# Fitting a helical minibinder to ribosomal protein eL18

An arginine, the last of four in a row, brings a long stem and a positively charged tip to a helix near the start of the large ribosomal subunit protein eL18. This protein, from a Candidatus Helarchaeota archaeon, is the target of a 92-residue minibinder.

Target sequence: MANTVKTTDPRRRRLIRALHKTKRRIWKTVSEFLNKSRSNRIVVNIGKIDVFSENNDIVLIPGKVLSSGELSRSVTIAAFSCSKKARKKILKAGGEFLRIEELLVRNPAGSKVKLLT

Starting binder: VAESKLSAEERRALREALEAIRELVEFFYLYFPGAPDAAEEVREIERLTAEIKKRKADTKEDFEAELRRLRQLARRLRRRIVAYFDDDDDDD

The predicted pose of the binder on its target:
């Protein structure tokens, strides 16, 4: 039996539940990351995304994206949240930012998605 | 006078657009059965999709208009599903 959802944030709770119900391992893994305690939640800076991505990649971060570093790749980045400065850097590089639920409804199978933690 | 008929690729594009809507509707009902306001909009999209399906687009002009309409309905549906995650239900 899975533990209870550990957050009071309604959006995070709804997303954890929806992702957990999928039949795809990638979405179940994202659900597990989103349900971690606050001290264990994923935070990824733009610079790391630049190192591990190529142009036209779809990169999924099961947490927050922050703005440290630079991005030279035109990538689609999906995350739970993204700082305003990081969003500007993504757009300047010719990419786009999506919320995890936006990627989920575009691509329920999770095909060709790079999970980055 | 018969106009040009749809190619196999054009027919496939219509089928794929209809299937995308059907998959999103199924996804919505599987994961959000208790969202009545959202359910009403989803039912409206289903009705509009069924009307497009009944028209059986057969010419190139009809194809472009119908495909555009289906893609618009799919975008509405995706936005509605995503919006569900932002609404606080009654926390009171």
């Amino acid at each position: 039996m899975a533990n209870t959802v550990k957050t009071t944030d309604p959006r995070r709770r709804r997303l954890i539940r929806a992702l957990h119900k999928t039949k795809r391992r990638i979405w179940k893994t994202v659900s597990e990351f989103l349900n971690k305690s606050r001290s264990n939640r994923i935070v990824v800076n733009i610079g790391k995304i630049d190192v591990f991505s190529e142009n036209n990649d779809i990169v999924l971060i099961p947490g927050k994206v922050l703005s440290s570093g630079e991005l030279s790749r035109s990538v689609t980045i999906a995350a739970f949240s993204c700082s305003k400065k990081a969003r500007k850097k993504i757009l300047k590089a010719g990419g786009e930012f999506l919320r995890i639920e936006e990627l989920l409804v575009r691509n329920p199978a999770g095909s060709k998605v790079k999970l980055l933690t | 006078v018969a106009e040009s008929k749809l190619s196999a690729e054009e027919r496939r594009a219509l089928r794929e657009a209809l299937e995308a809507i059907r998959e999103l509707v199924e996804f919505f009902y599987l994961y959000f059965p208790g969202a009545p306001d959202a359910a009403e909009e989803v039912r409206e999209i289903e009705r509009l999709t069924a009307e497009i399906k009944k028209r059986k687009a057969d010419t190139k002009e009809d194809f472009e208009a119908e495909l555009r309409r289906l893609r618009q309905l799919a975008r509405r549906l995706r936005r509605r599903i995503v919006a569900y995650f932002d609404d606080d239900d009654d926390d009171d």

All structures and outcomes here are computed, and none has been confirmed by experiment. Each round changes the working design, the best binder so far. Changes come in threes, so none can take sole credit or blame.

## Round 1: F27L, L30D, D87R

Binder F27 and L30 lie in helix 1, and D87 in the acidic tail. Their contacts are unknown, because the starting design has no reliable placement on the target. There is reason to expect that these changes make binding much stronger.

L27 now rests against target L104 and V105, D30 grazes target K21, and R87 makes a backbone hydrogen bond to target R14. Leucine may fit this nonpolar patch better than a rigid ring. All three changes enter the working design.

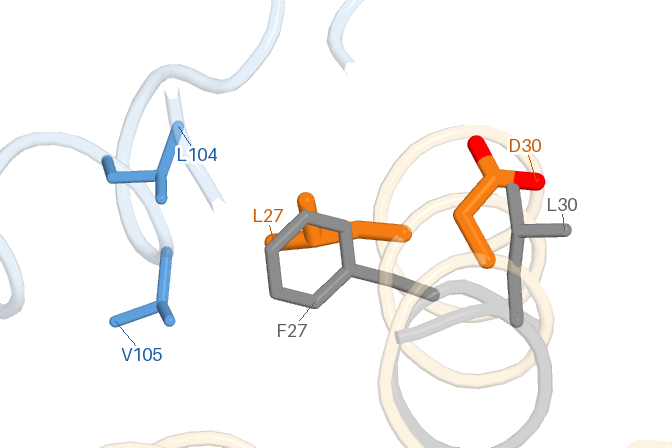
F27L and L30D with target L104 and V105; old side chains are gray, new ones orange and target residues blue. Each close-up shows one of several predicted models, with close polar atoms joined by dashes; the text counts only contacts that most of the models share.

## Round 2: L24F, E26R, R87I

In helix 1, L24 lies against target V105 and E26 forms a salt bridge with target K23. R87 bonds to target R14. If these changes were made, binding would probably be severely compromised.

The variant finds no dependable position. Phenylalanine may crowd V105, while arginine at 26 would put a positive charge beside a lysine. The working design stands.

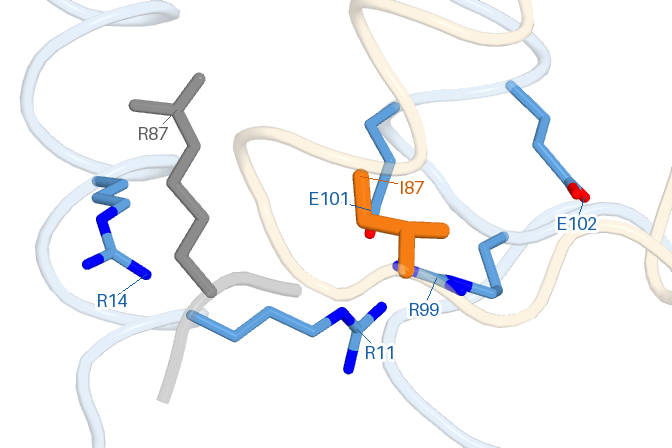
R87I in an overlay of the two designs, with target R11, R14, R99, E101 and E102.

## Round 3: L24K, Y31S, V82F

Binder L24 touches target V105, Y31 covers target A18, K21 and T22, and V82 in helix 3 meets target E101, E102 and V105. The computed verdict is that the changes strongly destabilize binding.

Again no clear complex emerges. A charge at 24 and a bulky ring at 82 could both disturb the packing around V105. None is kept.

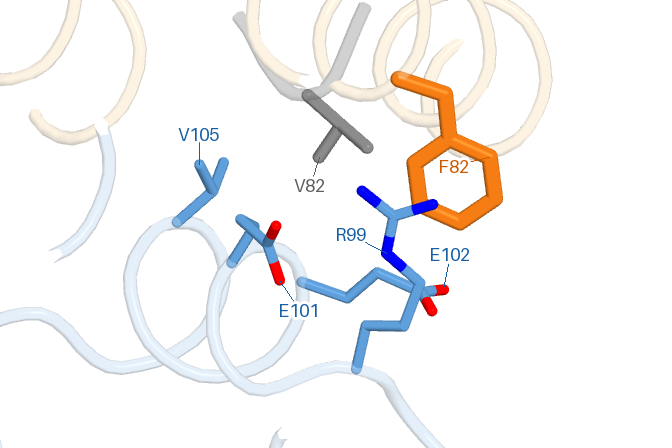
V82F with target R99, E101, E102 and V105.

## Round 4: A20N, Y31A, Y84W

In helix 1, A20 has no lasting contact and Y31 spans target A18, K21 and T22. Y84 in helix 3 leans on target R14. Following these changes, the binder is predicted to bind much more tightly.

N20 donates a hydrogen bond to the backbone of target R106, A31 touches only A18, and W84 still lies against R14. Elsewhere, binder D30 gains a salt bridge with target K23 and F85 a backbone hydrogen bond to R14, while R78 stops packing against R106. Tryptophan offers arginine a broader aromatic face, and removing the tyrosine at 31 may let helix 1 settle. This variant becomes the working design.

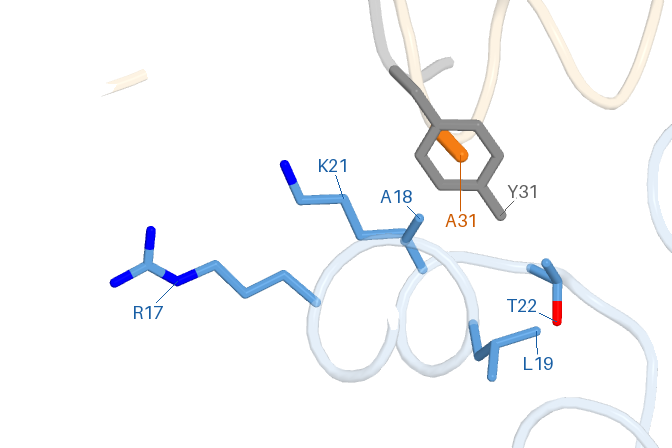
Y31A with target R17, A18, L19, K21 and T22.

## Round 5: V42A, A50G, R78Q

V42 and A50, in helix 2, make no sustained contact with the target. R78, in helix 3, packs against target V105 and hydrogen-bonds to its backbone. In the model, these changes appear to impair binding greatly.

Q78 keeps both interactions, but binder L27 loses V105 and D30 loses its salt bridge. A smaller side chain at 42 and a flexible glycine at 50 may loosen the fold that presents helix 1. The changes are dropped.

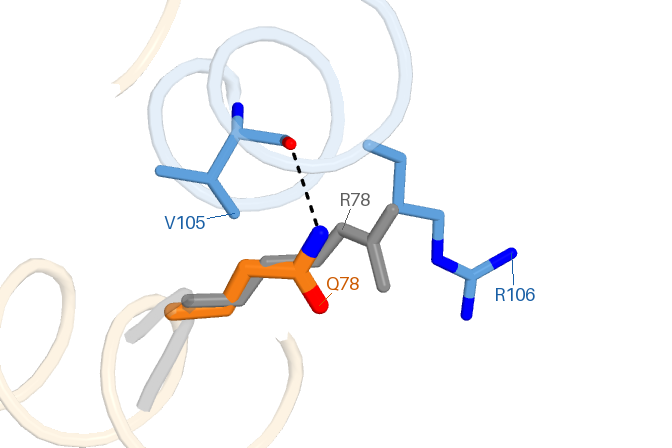
R78Q with target V105 and R106.

## Round 6: E23A, E46A, R78Q

Binder E23 in helix 1 rests on target P108, E46 in helix 2 has no regular partner, and R78 holds target V105. For binding, the set is predicted to be harmful.

A23 and Q78 preserve the old contacts, which leaves the decline unexplained. It is milder than in round 5, which also contains R78Q, hinting that V42A or A50G adds a cost there. The working design is retained.

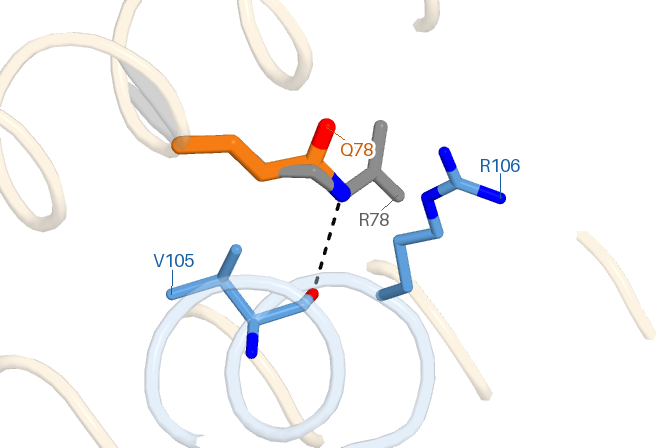
R78Q beside target V105 and R106.

## Round 7: D30E, W84Y, R87E

D30 pairs with target K23. W84 and R87 both lie against target R14, with R87 adding a backbone hydrogen bond despite the like charges. There is reason to expect that these changes make binding weaker.

E30 touches target K21, T22 and K23 but forms no salt bridge. Y84 packs against R14 and gains a backbone hydrogen bond to it, while E87 keeps only its backbone bond. Binder D89 picks up target P10 and a salt bridge with R13, but N20 loses its bond to R106. Removing a like-charge pair apparently does not repay the losses, and the variant is set aside.

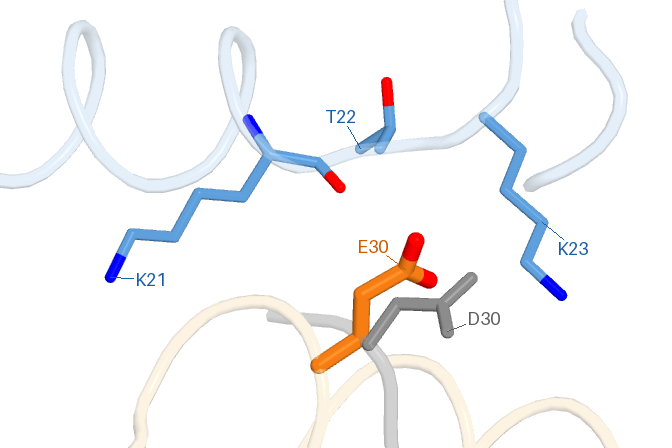
D30E with target K21, T22 and K23.

## Round 8: N20S, E23D, A31N

Along helix 1, N20 bonds to the backbone of target R106, E23 touches target P108, and A31 meets target A18. If these changes were made, binding would probably be compromised.

S20 only brushes R106, perhaps being too short to make the bond. D23 and N31 keep their partners, but binder F32 loses contact with A18, possibly displaced by its larger neighbor. Nothing is carried forward.

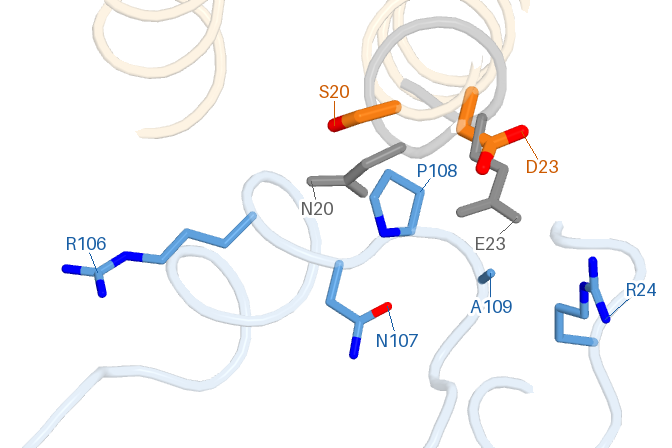
E23D and N20S with target R24, R106, N107, P108 and A109.

## Round 9: L24E, F85N, D90E

L24 contacts target V105, and D90 in the tail pairs with target R13. F85, in helix 3, nestles among target R14, L15, A18 and E101 and makes a backbone hydrogen bond to R14. The predicted verdict is a large destabilization of binding.

The model cannot place this variant with confidence. Polar groups at 24 and 85 would have to shed water to face largely nonpolar surfaces, a likely penalty. The working design stays.

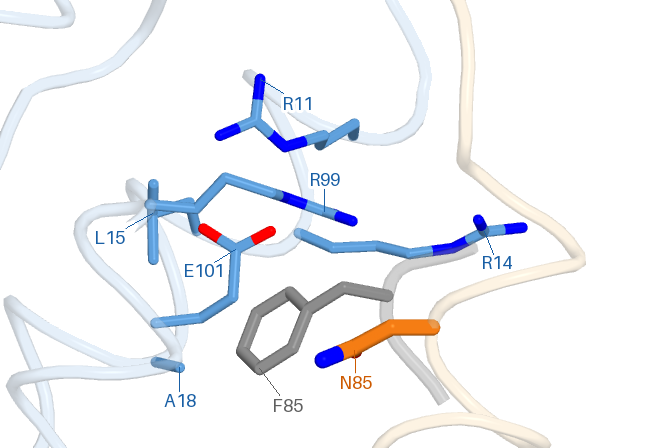
F85N in an overlay of the two designs, with target R11, R14, L15, A18, R99 and E101.

## Round 10: L24M, R78P, F85I

Binder L24 and R78 both meet target V105, and F85 occupies its site by target L15 and A18. Following these changes, the binder is expected to bind far less tightly.

No settled pose remains. Proline cannot make R78's side-chain hydrogen bond and tends to break helices. Methionine and isoleucine are nonpolar but may have unsuitable shapes. All are discarded.

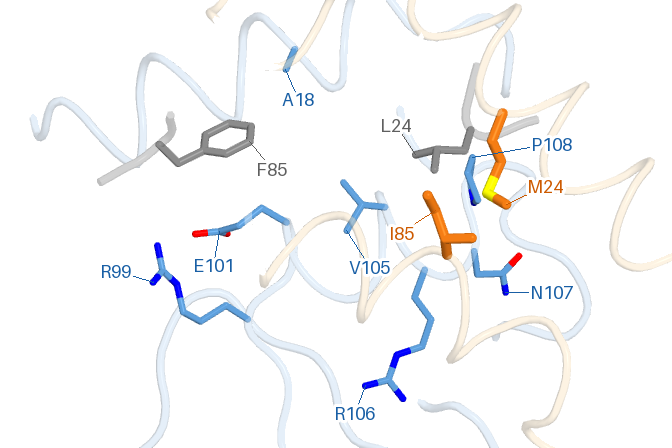
F85I and L24M in an overlay of the two designs, with target A18, R99, E101 and V105 through P108.

## Round 11: D30E, R78H, I81Y

D30 forms its salt bridge with target K23, while R78 and I81 in helix 3 press on target V105. These changes appear, by computation, to impair binding severely.

The placement becomes uncertain. Rings at 78 and 81 may be hard to accommodate around a small valine, and E30 already lacks the salt bridge in round 7. The working design is unchanged.

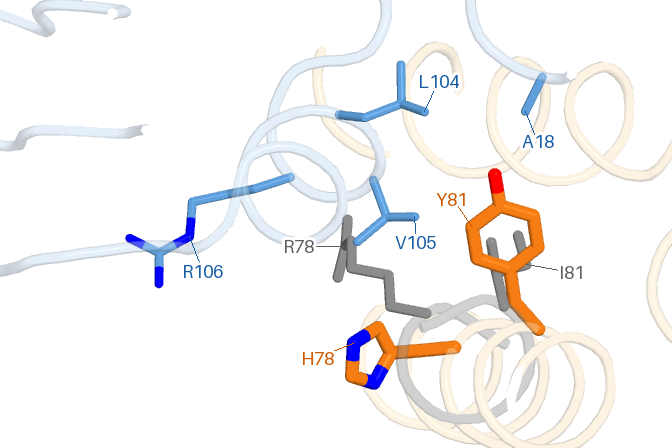
R78H and I81Y in an overlay of the two designs, with target A18, L104, V105 and R106.

## Round 12: E23D, E26M, V82A

Binder E23 lies on target P108, E26 now only skims target K23, and V82 contacts target E101, E102 and V105. For binding, the combination is predicted to be very harmful.

D23 keeps P108 and adds a salt bridge with target R24, while M26 has no consistent partner. Binder L24 gains P108, F85 gains target L104, and D86 is no longer near the like charge of E101. A82, however, scarcely reaches V105, and this lost packing may outweigh the gains. The variant is not adopted.

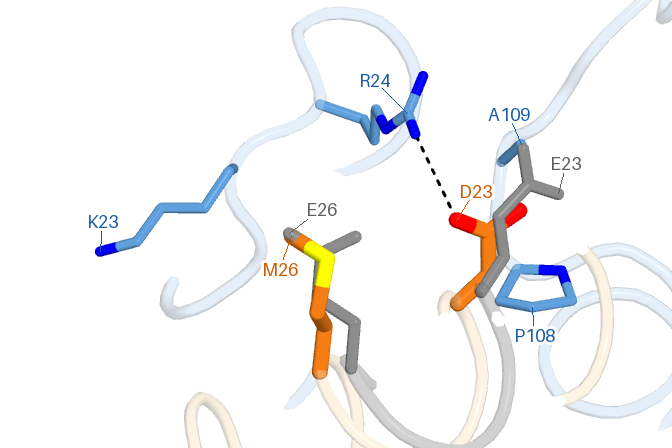
E23D and E26M with target K23, R24, P108 and A109.

## Round 13: N20Q, F85D, R87E

N20 bonds to the backbone of target R106, while F85 and R87 both engage target R14. There is reason to expect that these changes make binding much weaker.

No reliable complex is found. Acids might seem suited to an arginine, but aspartate at 85 would also give up the ring's packing on target L15 and A18 and approach the negative E101. None is retained.

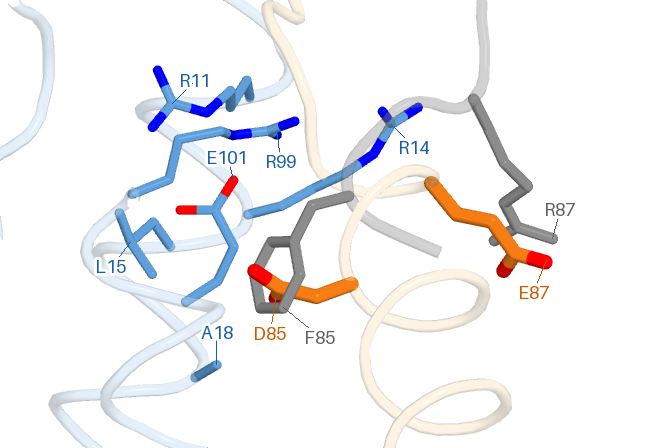
F85D and R87E in an overlay of the two designs, with target R11, R14, L15, A18, R99 and E101.

## Round 14: A31K, R78Q, F85W

Binder A31 and F85 share target A18, and R78 bonds to the backbone of target V105. If these changes were made, binding would probably suffer greatly.

The binder has no well-defined position. Q78 is compatible with a pose in rounds 5 and 6, so suspicion falls on the long, charged lysine and the larger ring near A18. The working design stands.

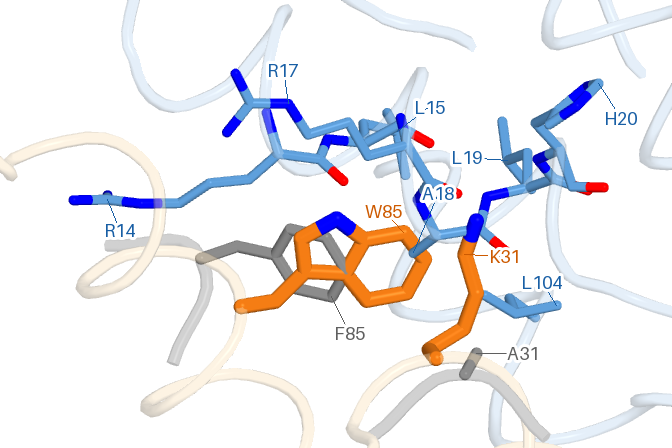
F85W and A31K in an overlay of the two designs, with target R14, L15, R17, A18, L19, H20 and L104.

## Round 15: E23D, L24M, F85Y

E23 touches target P108, L24 touches target V105, and F85 sits among target R14, L15, A18 and E101. The modelled verdict is that binding is strongly destabilized.

The pose is again unresolved. D23 permits one in rounds 8 and 12, which points to methionine's different shape or tyrosine's added hydroxyl. Even these conservative changes are left behind.

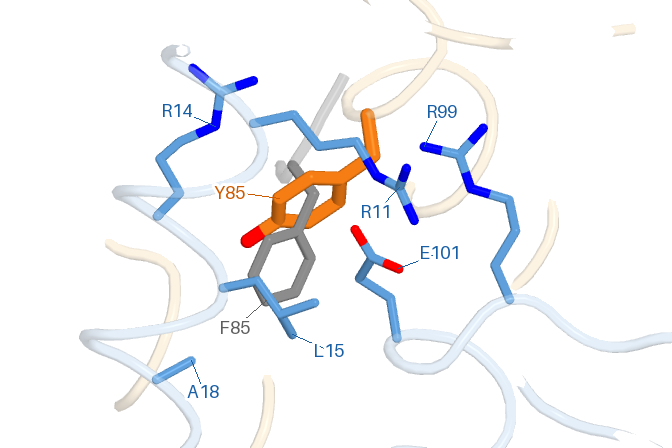
F85Y with target R11, R14, L15, A18, R99 and E101.

## Round 16: A31N, R78E, R87D

A31 meets target A18, R78 holds target V105, and R87 lies along target R14. Following these changes, the binder is predicted to bind much less tightly.

N31 still touches A18. E78 packs against V105 without the hydrogen bond, as expected of a carboxylate that cannot donate to a backbone carbonyl. D87 retains only its backbone bond to R14, and binder N20 and D30 lose their bonds to target R106 and K23. These scattered losses plausibly add up, and the changes are rejected.

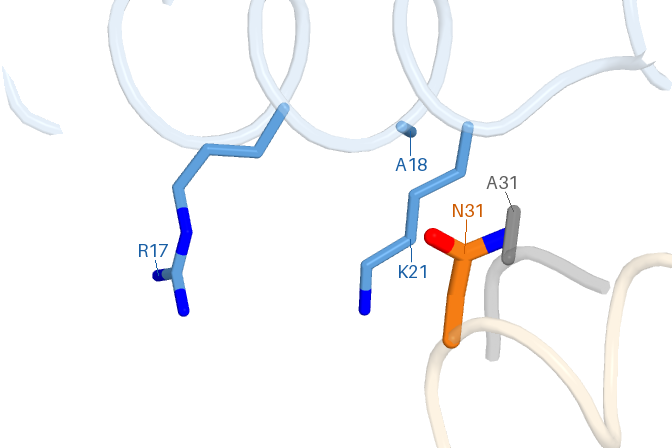
A31N with target R17, A18 and K21.

## Round 17: V82N, F85D, R87Y

V82 contacts target E101, E102 and V105, F85 lies between target L15, A18 and their neighbors, and R87 adjoins target R14. In the prediction, these changes appear to impair binding greatly.

The binder moves to a different pose. N82 hydrogen-bonds to target R38, D85 bonds to target T7 and T8 and forms a salt bridge with R38, and Y87 grazes target K6. Losing the nonpolar side chains at 82 and 85 probably releases the original site. The working design is kept.

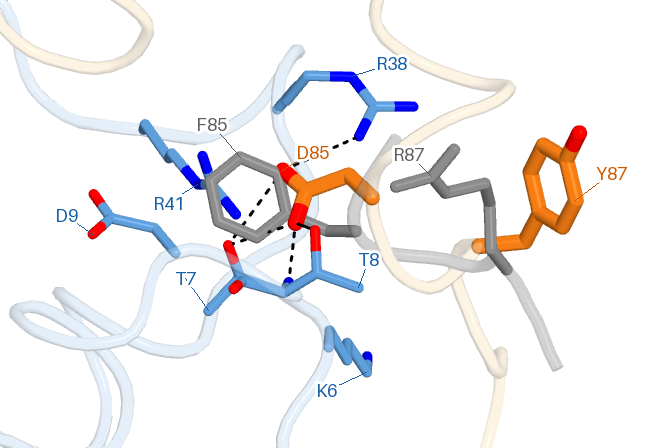
F85D and R87Y in an overlay of the two designs, with target K6, T7, T8, D9, R38 and R41.

## What the target asks of a binder

The best design is that of round 4, carrying A20N, F27L, L30D, Y31A, Y84W and D87R. Its interface is confidently modelled, and it is predicted to bind far better than the start.

Final binder: VAESKLSAEERRALREALENIRELVELFYDAFPGAPDAAEEVREIERLTAEIKKRKADTKEDFEAELRRLRQLARRLRRRIVAWFDRDDDDD

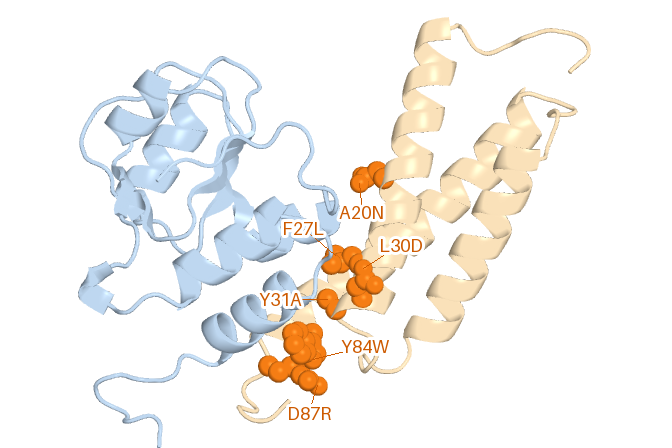
The whole final complex, with the target pale blue, the binder pale orange and side chains that differ from the start as orange spheres.

The predictions favor a snug aliphatic cluster around target V105, supplied by binder L24, L27, I81 and V82. They also favor phenylalanine at 85, against target R14, L15, A18 and E101, with a small A31 and the neighboring F32 on A18. Every variant altering L24, I81, V82 or F85 fares far worse, though always with other changes present.

Around this core, the favored design places hydrogen-bond donors, N20 and R78, at the target backbone of R106 and V105. Binder D30 pairs with target K23, and W84 and R87 lie against target R14. The acidic residues D86, D90 and D92 form salt bridges with target R99, R13 and R14, respectively.

The predictions argue against polar or resized side chains in the nonpolar cluster, glycine or proline within the helices, and adding acids simply because the target is basic.